Side-chain changes in a nanobody directed at a mycobacterial long-chain-fatty-acid–CoA ligase

Target sequence: MARHYLYTDRRLVSVRPEVAWTVLTDHDRMAEWMPARKVVLEVPGGPDRHGVGAIRAIHSFGTIIRERITTFDAPTTLRYELVSGLPFRDYAGQITVEPQAGGSRISTEISFRTIVPGTQLLVAIAIRVTSARAARAANRRAC

Starting nanobody sequence: DVQLQASGGGSVQAGGSLRLSCVASQNISKFIFMGWYRQVPGSQRERVALINRGGGSDAGSVEGRFTISRDNAKNSIYLQMNNLKPEDSAVYYCRADSKDTYWGQGTQVTVSS

In silico complex, binder last:
């Protein structure tokens, strides 16, 4: 059953958008907050190493999740799509960083179709966990 | 290039309803996300509702009063706005996302008490 899902998350952080952006887009250091064994930038983007065309490999529990960066509009919008490693189709995410009184607002949206029913719950949990950890990492960079 | 034409705004009394429409110049199935945003002068745009290709949607920030929908045959998305409050007064913009972000011109909604 190929159902479509849309999950969203919104976090407030106490740092400027440029600082939050750096934490979210430094794929080489993503394992510092992402719950993964390691994250490897297998293909660098251009002109920014972390930008469009980059492929990040997230070595997770029993799989390697590969994602391609499709939009890199610093310091505001990052979009990515799934290449491999999860049983989903048309998996795309976007992260938007916006100024907010006292810091920044980080919004995450993930759209996908399931191949295996029930697996959408993994994404529902993952969006909350990864967004919370990203926000904590950004706040550790407080100015 | 992609053009988005938003319409359906206007003036209503509190408690009333409006239906906003956004027509795209291209097939909307190509966009990963489409949505409605609103802006009060002096503030940043805030997301009101979001919809994906398959009709999955999120409009949680407006207490279930607004519903986003899509019609692929008409290349359109809609925002049904019920039980309107003066706080909902703003310019409403539609947005479409693919590799790039596209914005409509906006349509004014004014809710009087």
């Amino acid at each position: 059953m190929a159902r479509h899902y849309l999950y969203t998350d919104r976090r407030l952080v106490s740092v400027r958008p440029e600082v939050a952006w750096t934490v979210l887009t430094d794929h080489d250091r993503m394992a510092e907050w992402m719950p993964a064994r390691k994250v490897v930038l297998e293909v660098p983007g251009g002109p920014d190493r972390h930008g469009v065309g980059a492929i990040r490999a997230i070595h997770s529990f029993g799989t390697i999740i590969r994602e391609r960066i499709t939009t890199f509009d610093a310091p505001t919008t990052l979009r990515y799509e799934l290449v491999s490693g999860l049983p989903f189709r048309d998996y795309a995410g976007q992260i938007t960083v916006e100024p907010q009184a006292g810091g920044s607002r980080i919004s995450t949206e993930i759209s996908f179709r399931t191949i295996v029913p029930g697996t959408q719950l993994l994404v529902a949990i993952a969006i909350r966990v990864t967004s919370a950890r990203a926000a904590r990492a950004a706040n550790r960079r407080a100015c | 290039d992609v053009q988005l034409q938003a319409s359906g705004g206007g003036s209503v009394q509190a408690g009333g309803s409006l239906r906003l429409s956004c027509v795209a110049s291209q097939n909307i199935s190509k966009f990963i996300f489409m949505g409605w945003y609103r802006q009060v002068p002096g503030s940043q745009r805030e997301r009101v509702a979001l919809i994906n290709r398959g009709g999955g949607s999120d409009a949680g920030s407006v207490e279930g009063r607004f519903t986003i929908s899509r019609d692929n045959a008409k290349n359109s998305i809609y925002l049904q706005m019920n039980n309107l409050k003066p706080e909902d007064s703003a310019v409403y913009y539609c947005r479409a996302d693919s590799k790039d972000t596209y914005w409509g011109q906006g349509t004014q909604v004014t809710v009087s008490s």

The site lay mainly on the target's β-strands. Nanobody CDR1 and CDR2 covered a patch including target Tyr5, Leu6, Thr8, Glu109 and Ser111, while CDR3 met target Thr71, Arg79 and Gln94. Residues are numbered sequentially along each chain, not by an antibody convention. All structures and effects described here came from computation rather than experiment. Each variant was made from the best design up to that point, called the parent sequence.

1. With Gly56Gln and Ser57Tyr in CDR2, predicted binding was better than that of the starting sequence. Both original residues had only grazed target Leu6. Tyr57 did the same, but Gln56 packed against target His4. That added contact may explain the gain, although the changes were not tested separately. This variant became the parent sequence.

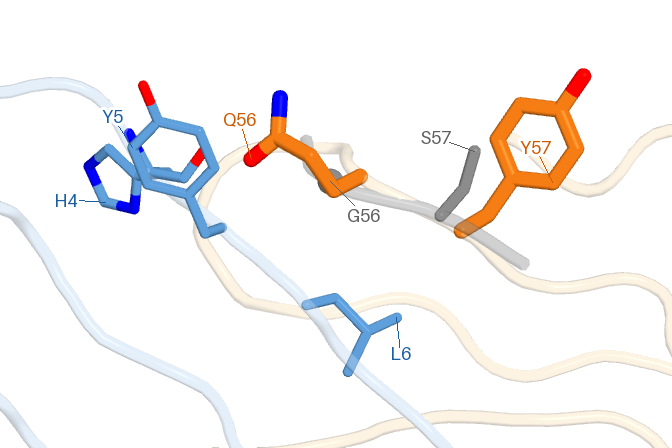
Gly56Gln and Ser57Tyr near target His4, Tyr5 and Leu6, with old side chains gray, new ones orange and target residues blue. Here and below, any dashes link polar atoms that lie close in one sampled model; the discussion ignores those that don't recur across predictions.

2. For Asn52Ser in CDR2, modelled binding suffered. Asparagine had hydrogen-bonded to target Ser111 and the backbone of target Tyr5. Serine packed against target Leu6 but made neither bond, probably because its lone hydroxyl could not span both partners as the longer amide had. The change was not kept.

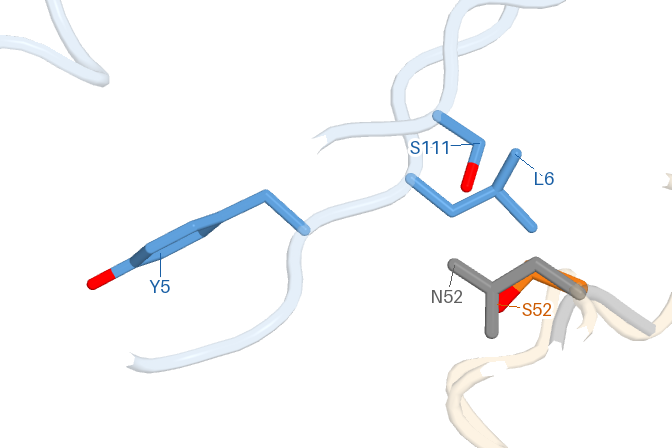
Asn52Ser with target Tyr5, Leu6 and Ser111.

3. When Asp97Ile was introduced into CDR3, predicted binding was greatly weakened. Isoleucine still packed against target Arg79 but could not replace the aspartate's salt bridge. The backbone hydrogen bonds from binder Ser98 to target Arg79 and from binder Lys99 to target Thr71 also disappeared, suggesting that the charge pair helped position the loop. Asp97 was retained.

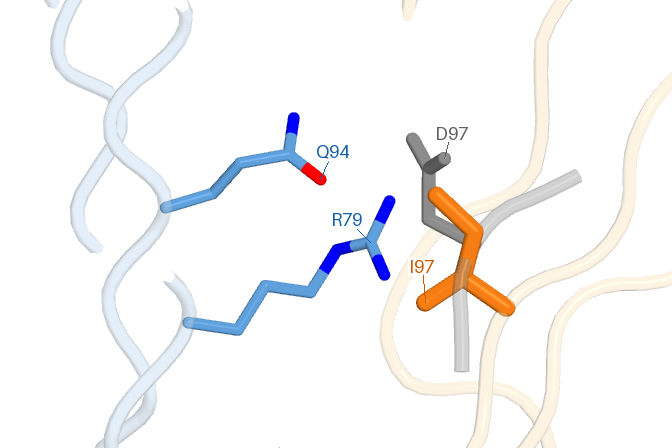
Asp97Ile with target Arg79 and Gln94.

4. Computed binding for Ser98Gly in CDR3 was about equal to that of the parent sequence. Glycine preserved the hydrogen bond to target Arg79, which came from the backbone, so the serine side chain appeared dispensable. Extra packing by binder Phe33 and Asp97 brought no clear benefit, and Ser98 stayed.

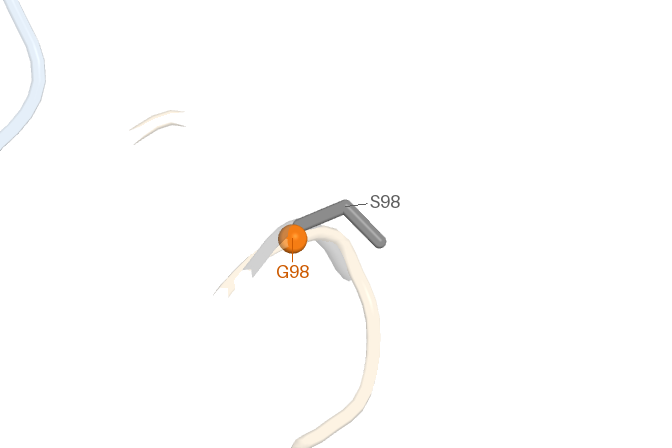
Ser98Gly, with no target residue close enough to be drawn.

5. For Asp97Tyr with Ser98Asp, both in CDR3, predicted binding suffered severely. Tyr97 packed against target Arg79 and hydrogen-bonded to target Thr70, but the salt bridge was gone. Asp98 made no lasting contact, so a carboxylate one position along did not restore it. Binder Ile32, Phe33 and Lys99 also lost contacts, and the pair was discarded.

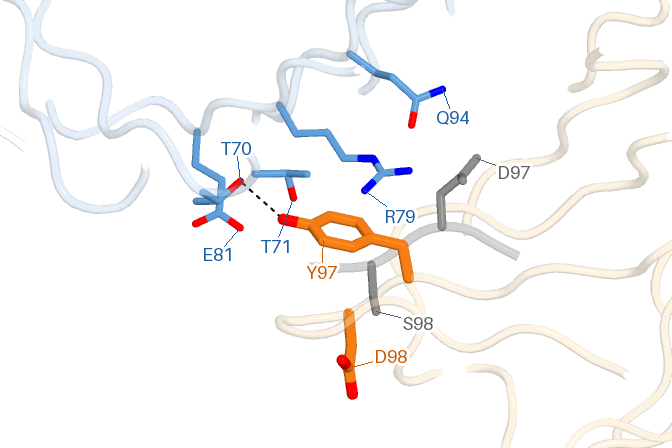
Asp97Tyr and Ser98Asp with target Thr70, Thr71, Arg79, Glu81 and Gln94.

6. When Arg53Tyr in CDR2 and Lys99Gln in CDR3 were introduced, modelled binding was much weaker. Arg53 had only brushed target His4, whereas tyrosine packed against target His4 and Asp90 and hydrogen-bonded to the latter's backbone. However, Gln99 kept the backbone bond to target Thr71 without the one to Arg79, and binder Phe33 left target Leu6. These losses may have outweighed the new contacts. Neither change was kept.

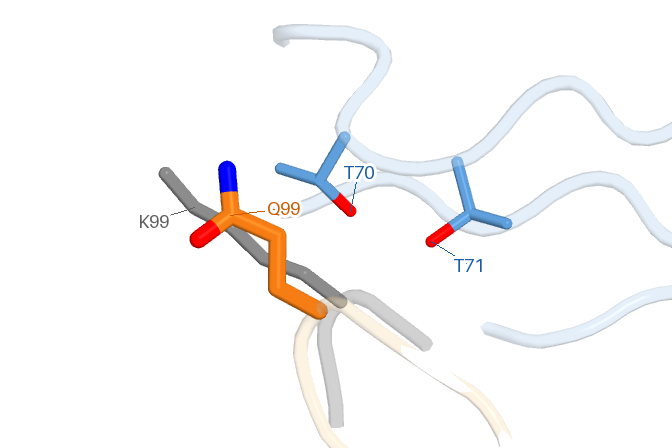
Lys99Gln with target Thr70 and Thr71.

7. Predicted binding for Gly54Lys in CDR2 with Arg95Tyr in CDR3 was far worse than that of the parent sequence. Gly54 had lightly touched target His4, and Arg95 had sat near the like charge of target Arg79. Removing that repulsion might have helped, but no reliable bound arrangement emerged, leaving no contacts to show which change was responsible. Both were dropped.

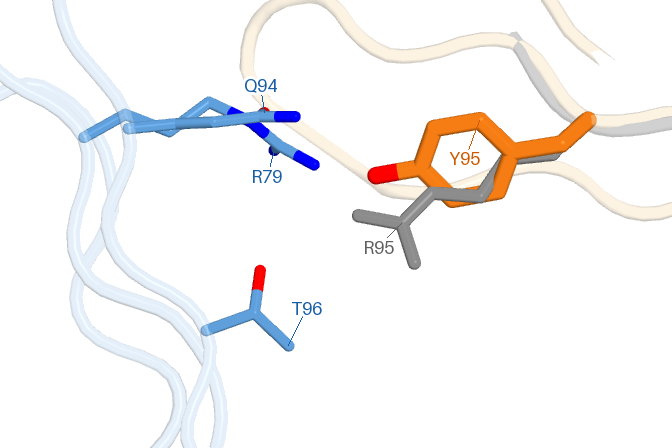
Arg95Tyr laid onto the parent's pose, with target Arg79, Gln94 and Thr96.

8. For Gln56Gly in CDR2 with Asp100Pro in CDR3, computed binding fell sharply. Glycine gave up the packing against target His4. Asp100 had only skimmed target Thr71 and Arg79, yet with proline there, binder Lys99 and Thr101 lost their respective hydrogen bonds to those residues. Proline's constrained backbone may have distorted the loop, though its share of the loss was unknown. The parent sequence stood.

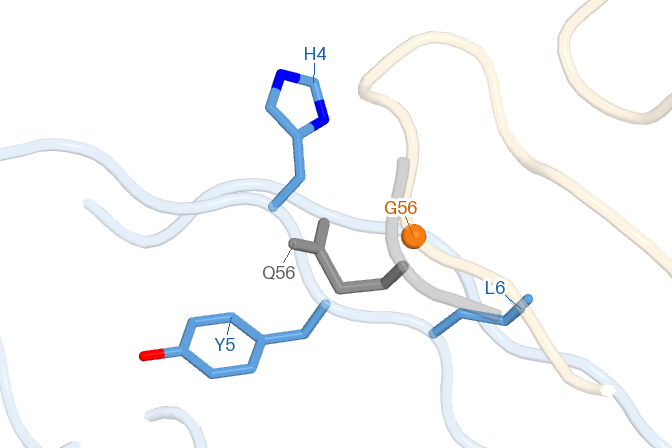
Gln56Gly with target His4, Tyr5 and Leu6.

9. When Gln56Ile in CDR2 and Ser98Lys in CDR3 were introduced, predicted binding was greatly weakened. The original residues had packed against target His4 and made a backbone bond to target Arg79, respectively, but the variant could not be placed with confidence. A branched residue beside the histidine or a positive charge near the arginine could have been at fault. Neither was kept.

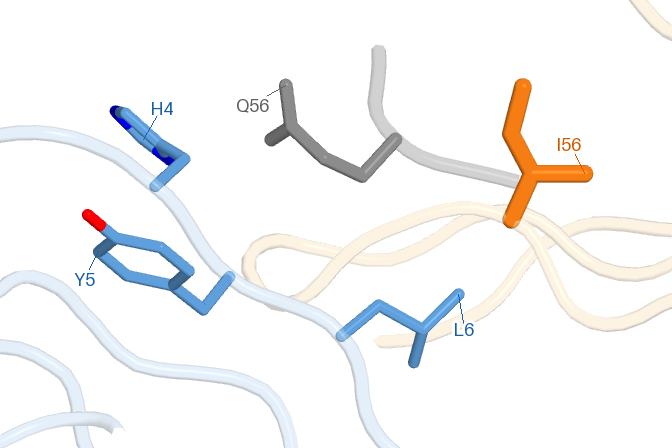
Gln56Ile laid onto the parent's pose, with target His4, Tyr5 and Leu6.

10. Modelled binding for Ser98Lys with Asp100Arg was worse than that of the parent sequence. Both new CDR3 residues made only glancing contact with target Thr71 and Arg79, and position 98 lost its backbone hydrogen bond. Adding two positive charges and removing a negative one probably suited the target arginine poorly. The pair was set aside.

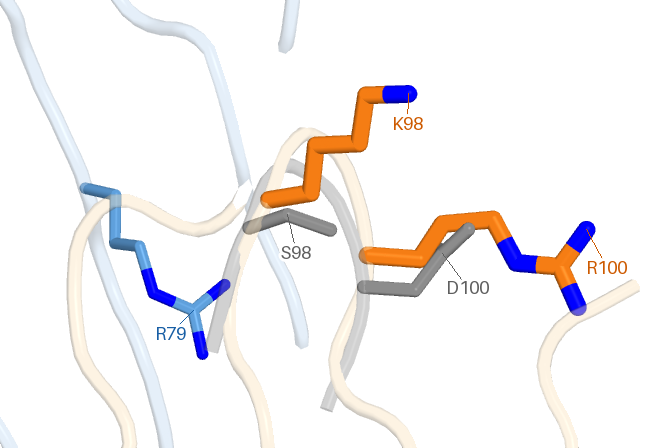
Ser98Lys and Asp100Arg with target Arg79.

11. For Asp58Gly in CDR2 with Lys99Ser in CDR3, predicted binding declined. Asp58 had packed against and hydrogen-bonded to target Thr8, whereas glycine merely grazed target Leu6. Ser99 kept the backbone bond to target Thr71 but lost that to Arg79. Either loss could have contributed, and the parent sequence was retained.

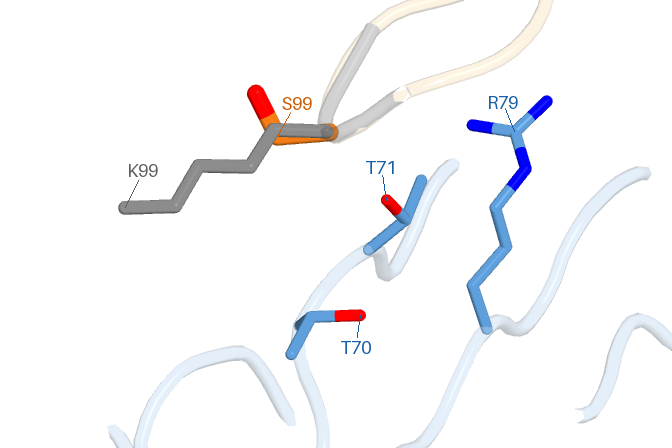
Lys99Ser with target Thr70, Thr71 and Arg79.

12. When Gln56Ala was introduced into CDR2, computed binding improved. Glutamine had packed against target His4 alone, while alanine reached both His4 and Tyr5. Its methyl group probably let the loop sit closer to the strand while still offering a packing surface that glycine lacked. Binder Asp97 also gained packing against target Gln94, and binder Arg47 no longer lay near the like charge of target Arg10. This variant became the parent sequence.

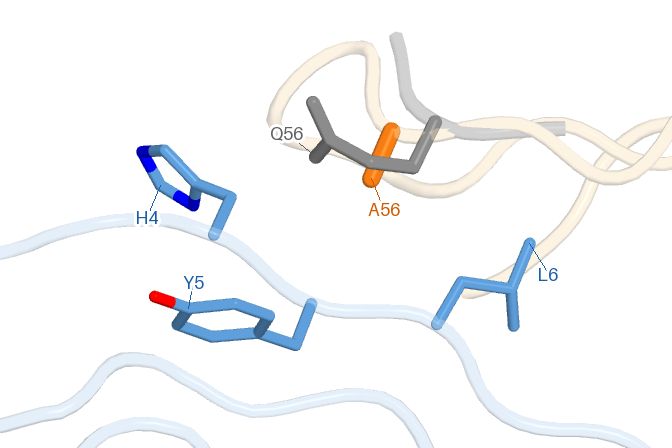
Gln56Ala with target His4, Tyr5 and Leu6.

13. Predicted binding for Asp58Gln in CDR2 with Asp97Lys in CDR3 was far worse than that of the parent sequence. Asp58 had hydrogen-bonded to target Thr8, and Asp97 had engaged target Arg79 and Gln94. The variant yielded no dependable model of the complex. Lysine would be expected to repel the arginine, but its effect was not isolated. Both aspartates stayed.

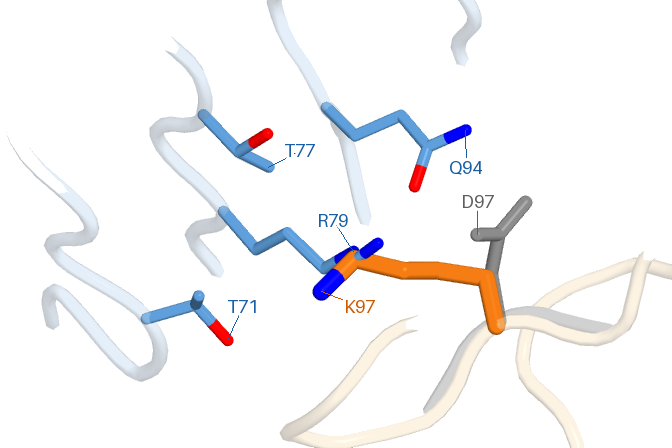
Asp97Lys laid onto the parent's pose, with target Thr71, Thr77, Arg79 and Gln94.

14. For Asp58Gln alone, modelled binding again suffered severely, with no convincing placement on the target. This change was therefore sufficient for a loss like the preceding one. Glutamine can form hydrogen bonds, but it is longer and uncharged, and presumably could not reproduce aspartate's fit against target Thr8. It was not kept.

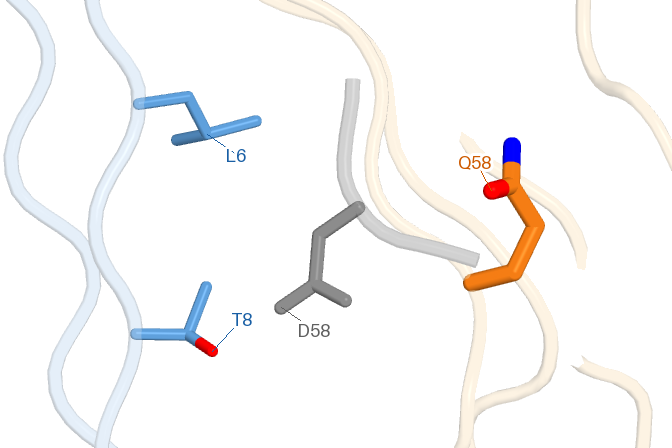
Asp58Gln laid onto the parent's pose, with target Leu6 and Thr8.

15. When Asn52Phe was introduced, predicted binding was greatly weakened, and the binding mode became uncertain. Asparagine had packed against target Leu6 and Ser111 while hydrogen-bonding to Ser111 and the Tyr5 backbone. A phenyl ring could make neither bond and probably crowded the site. With the serine result, this suggested that both size and polarity mattered. Asn52 remained.

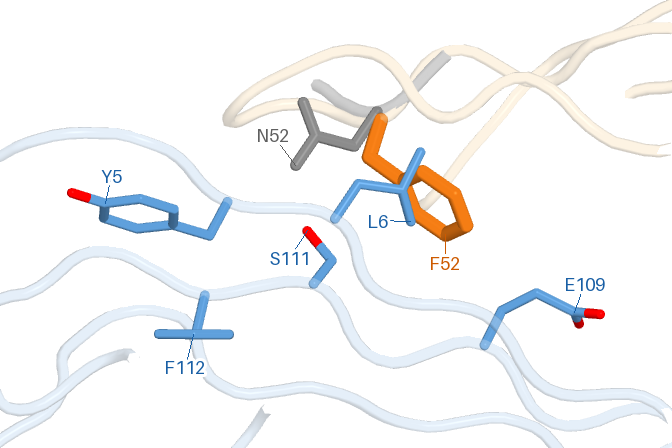
Asn52Phe laid onto the parent's pose, with target Tyr5, Leu6, Glu109, Ser111 and Phe112.

16. Computed binding for Ala56Thr was worse than that of the parent sequence. Threonine hydrogen-bonded to the backbone of target His4 and packed against target Leu6, but gave up alanine's packing against His4 and Tyr5. Binder Arg47 also returned to the vicinity of target Arg10. The new bond apparently did not repay the loss of close fit, and Ala56 was kept.

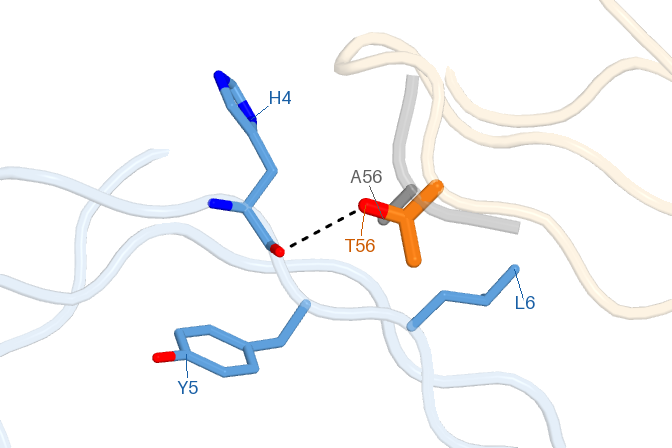
Ala56Thr with target His4, Tyr5 and Leu6.

17. For Asp58Thr, predicted binding dropped steeply, and no credible bound arrangement was found. A branched side chain bearing a hydroxyl apparently could not replace the carboxylate at target Thr8. Since the Gly58 variant had still been placed on the target, threonine and glutamine may also have fitted poorly in the available space. Asp58 stayed.

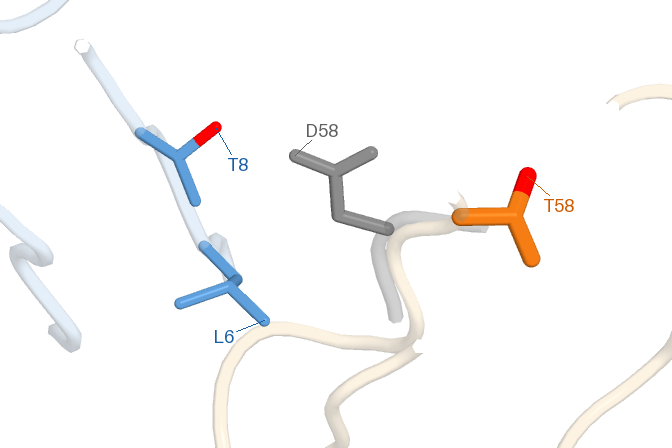
Asp58Thr laid onto the parent's pose, with target Leu6 and Thr8.

18. When Phe33Gly in CDR1 and Thr101Glu in CDR3 were introduced, modelled binding was far weaker, with no well-defined complex. Phe33 had packed against target Leu6, Gln94, Glu109, Ile110 and Ser111, and Thr101 had hydrogen-bonded to target Arg79. Removing the ring probably left a gap at the centre of the interface, although the glutamate may also have contributed. Neither change was kept.

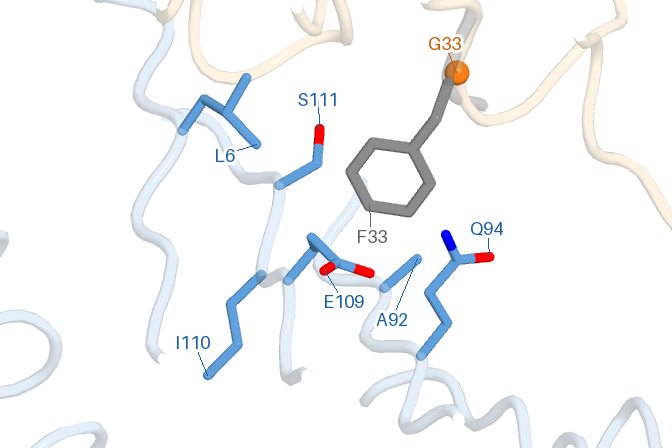
Phe33Gly laid onto the parent's pose, with target Leu6, Ala92, Gln94, Glu109, Ile110 and Ser111.

The best design was variant 12, which differed from the start by Gly56Ala and Ser57Tyr. Its interface was modelled with confidence, and its predicted binding was far better than that of the starting sequence.

Final nanobody sequence: DVQLQASGGGSVQAGGSLRLSCVASQNISKFIFMGWYRQVPGSQRERVALINRGGAYDAGSVEGRFTISRDNAKNSIYLQMNNLKPEDSAVYYCRADSKDTYWGQGTQVTVSS

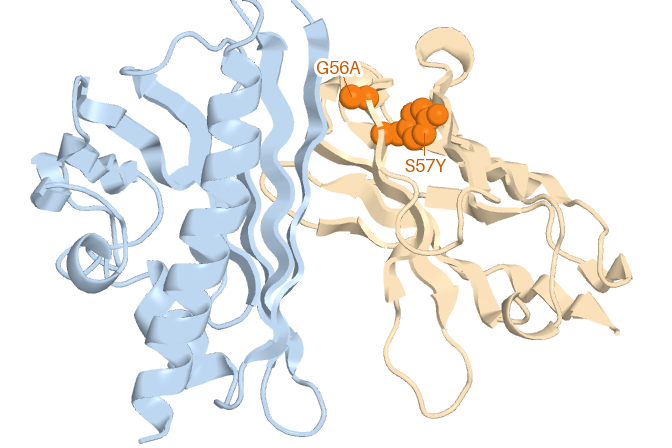
The final complex, with the target pale blue, the binder pale orange and side chains that differ from the start as orange spheres.

Overall, the predictions favored a binder with short, closely matched polar side chains at three positions: Asp97 against target Arg79 and Gln94, Asn52 between target Tyr5 and Ser111, and Asp58 at target Thr8. At binder position 56, alanine's small nonpolar side chain best suited target His4 and Tyr5. The broad aromatic packing of binder Phe33 and the hydrogen bonds from binder residues 98, 99 and 101 to target Thr71 and Arg79 also appeared worth preserving, although only position 98 was changed alone, and it tolerated glycine. The contribution of binder Tyr57 remained unresolved, and the salt bridge from binder Arg47 to target Glu109 was never tested.

The predictions disfavored replacing Asn52, Asp58 or Asp97 and, less certainly, adding positive charge near target Arg79 or proline at binder position 100. New contacts were generally a poor trade when established ones were lost to make them.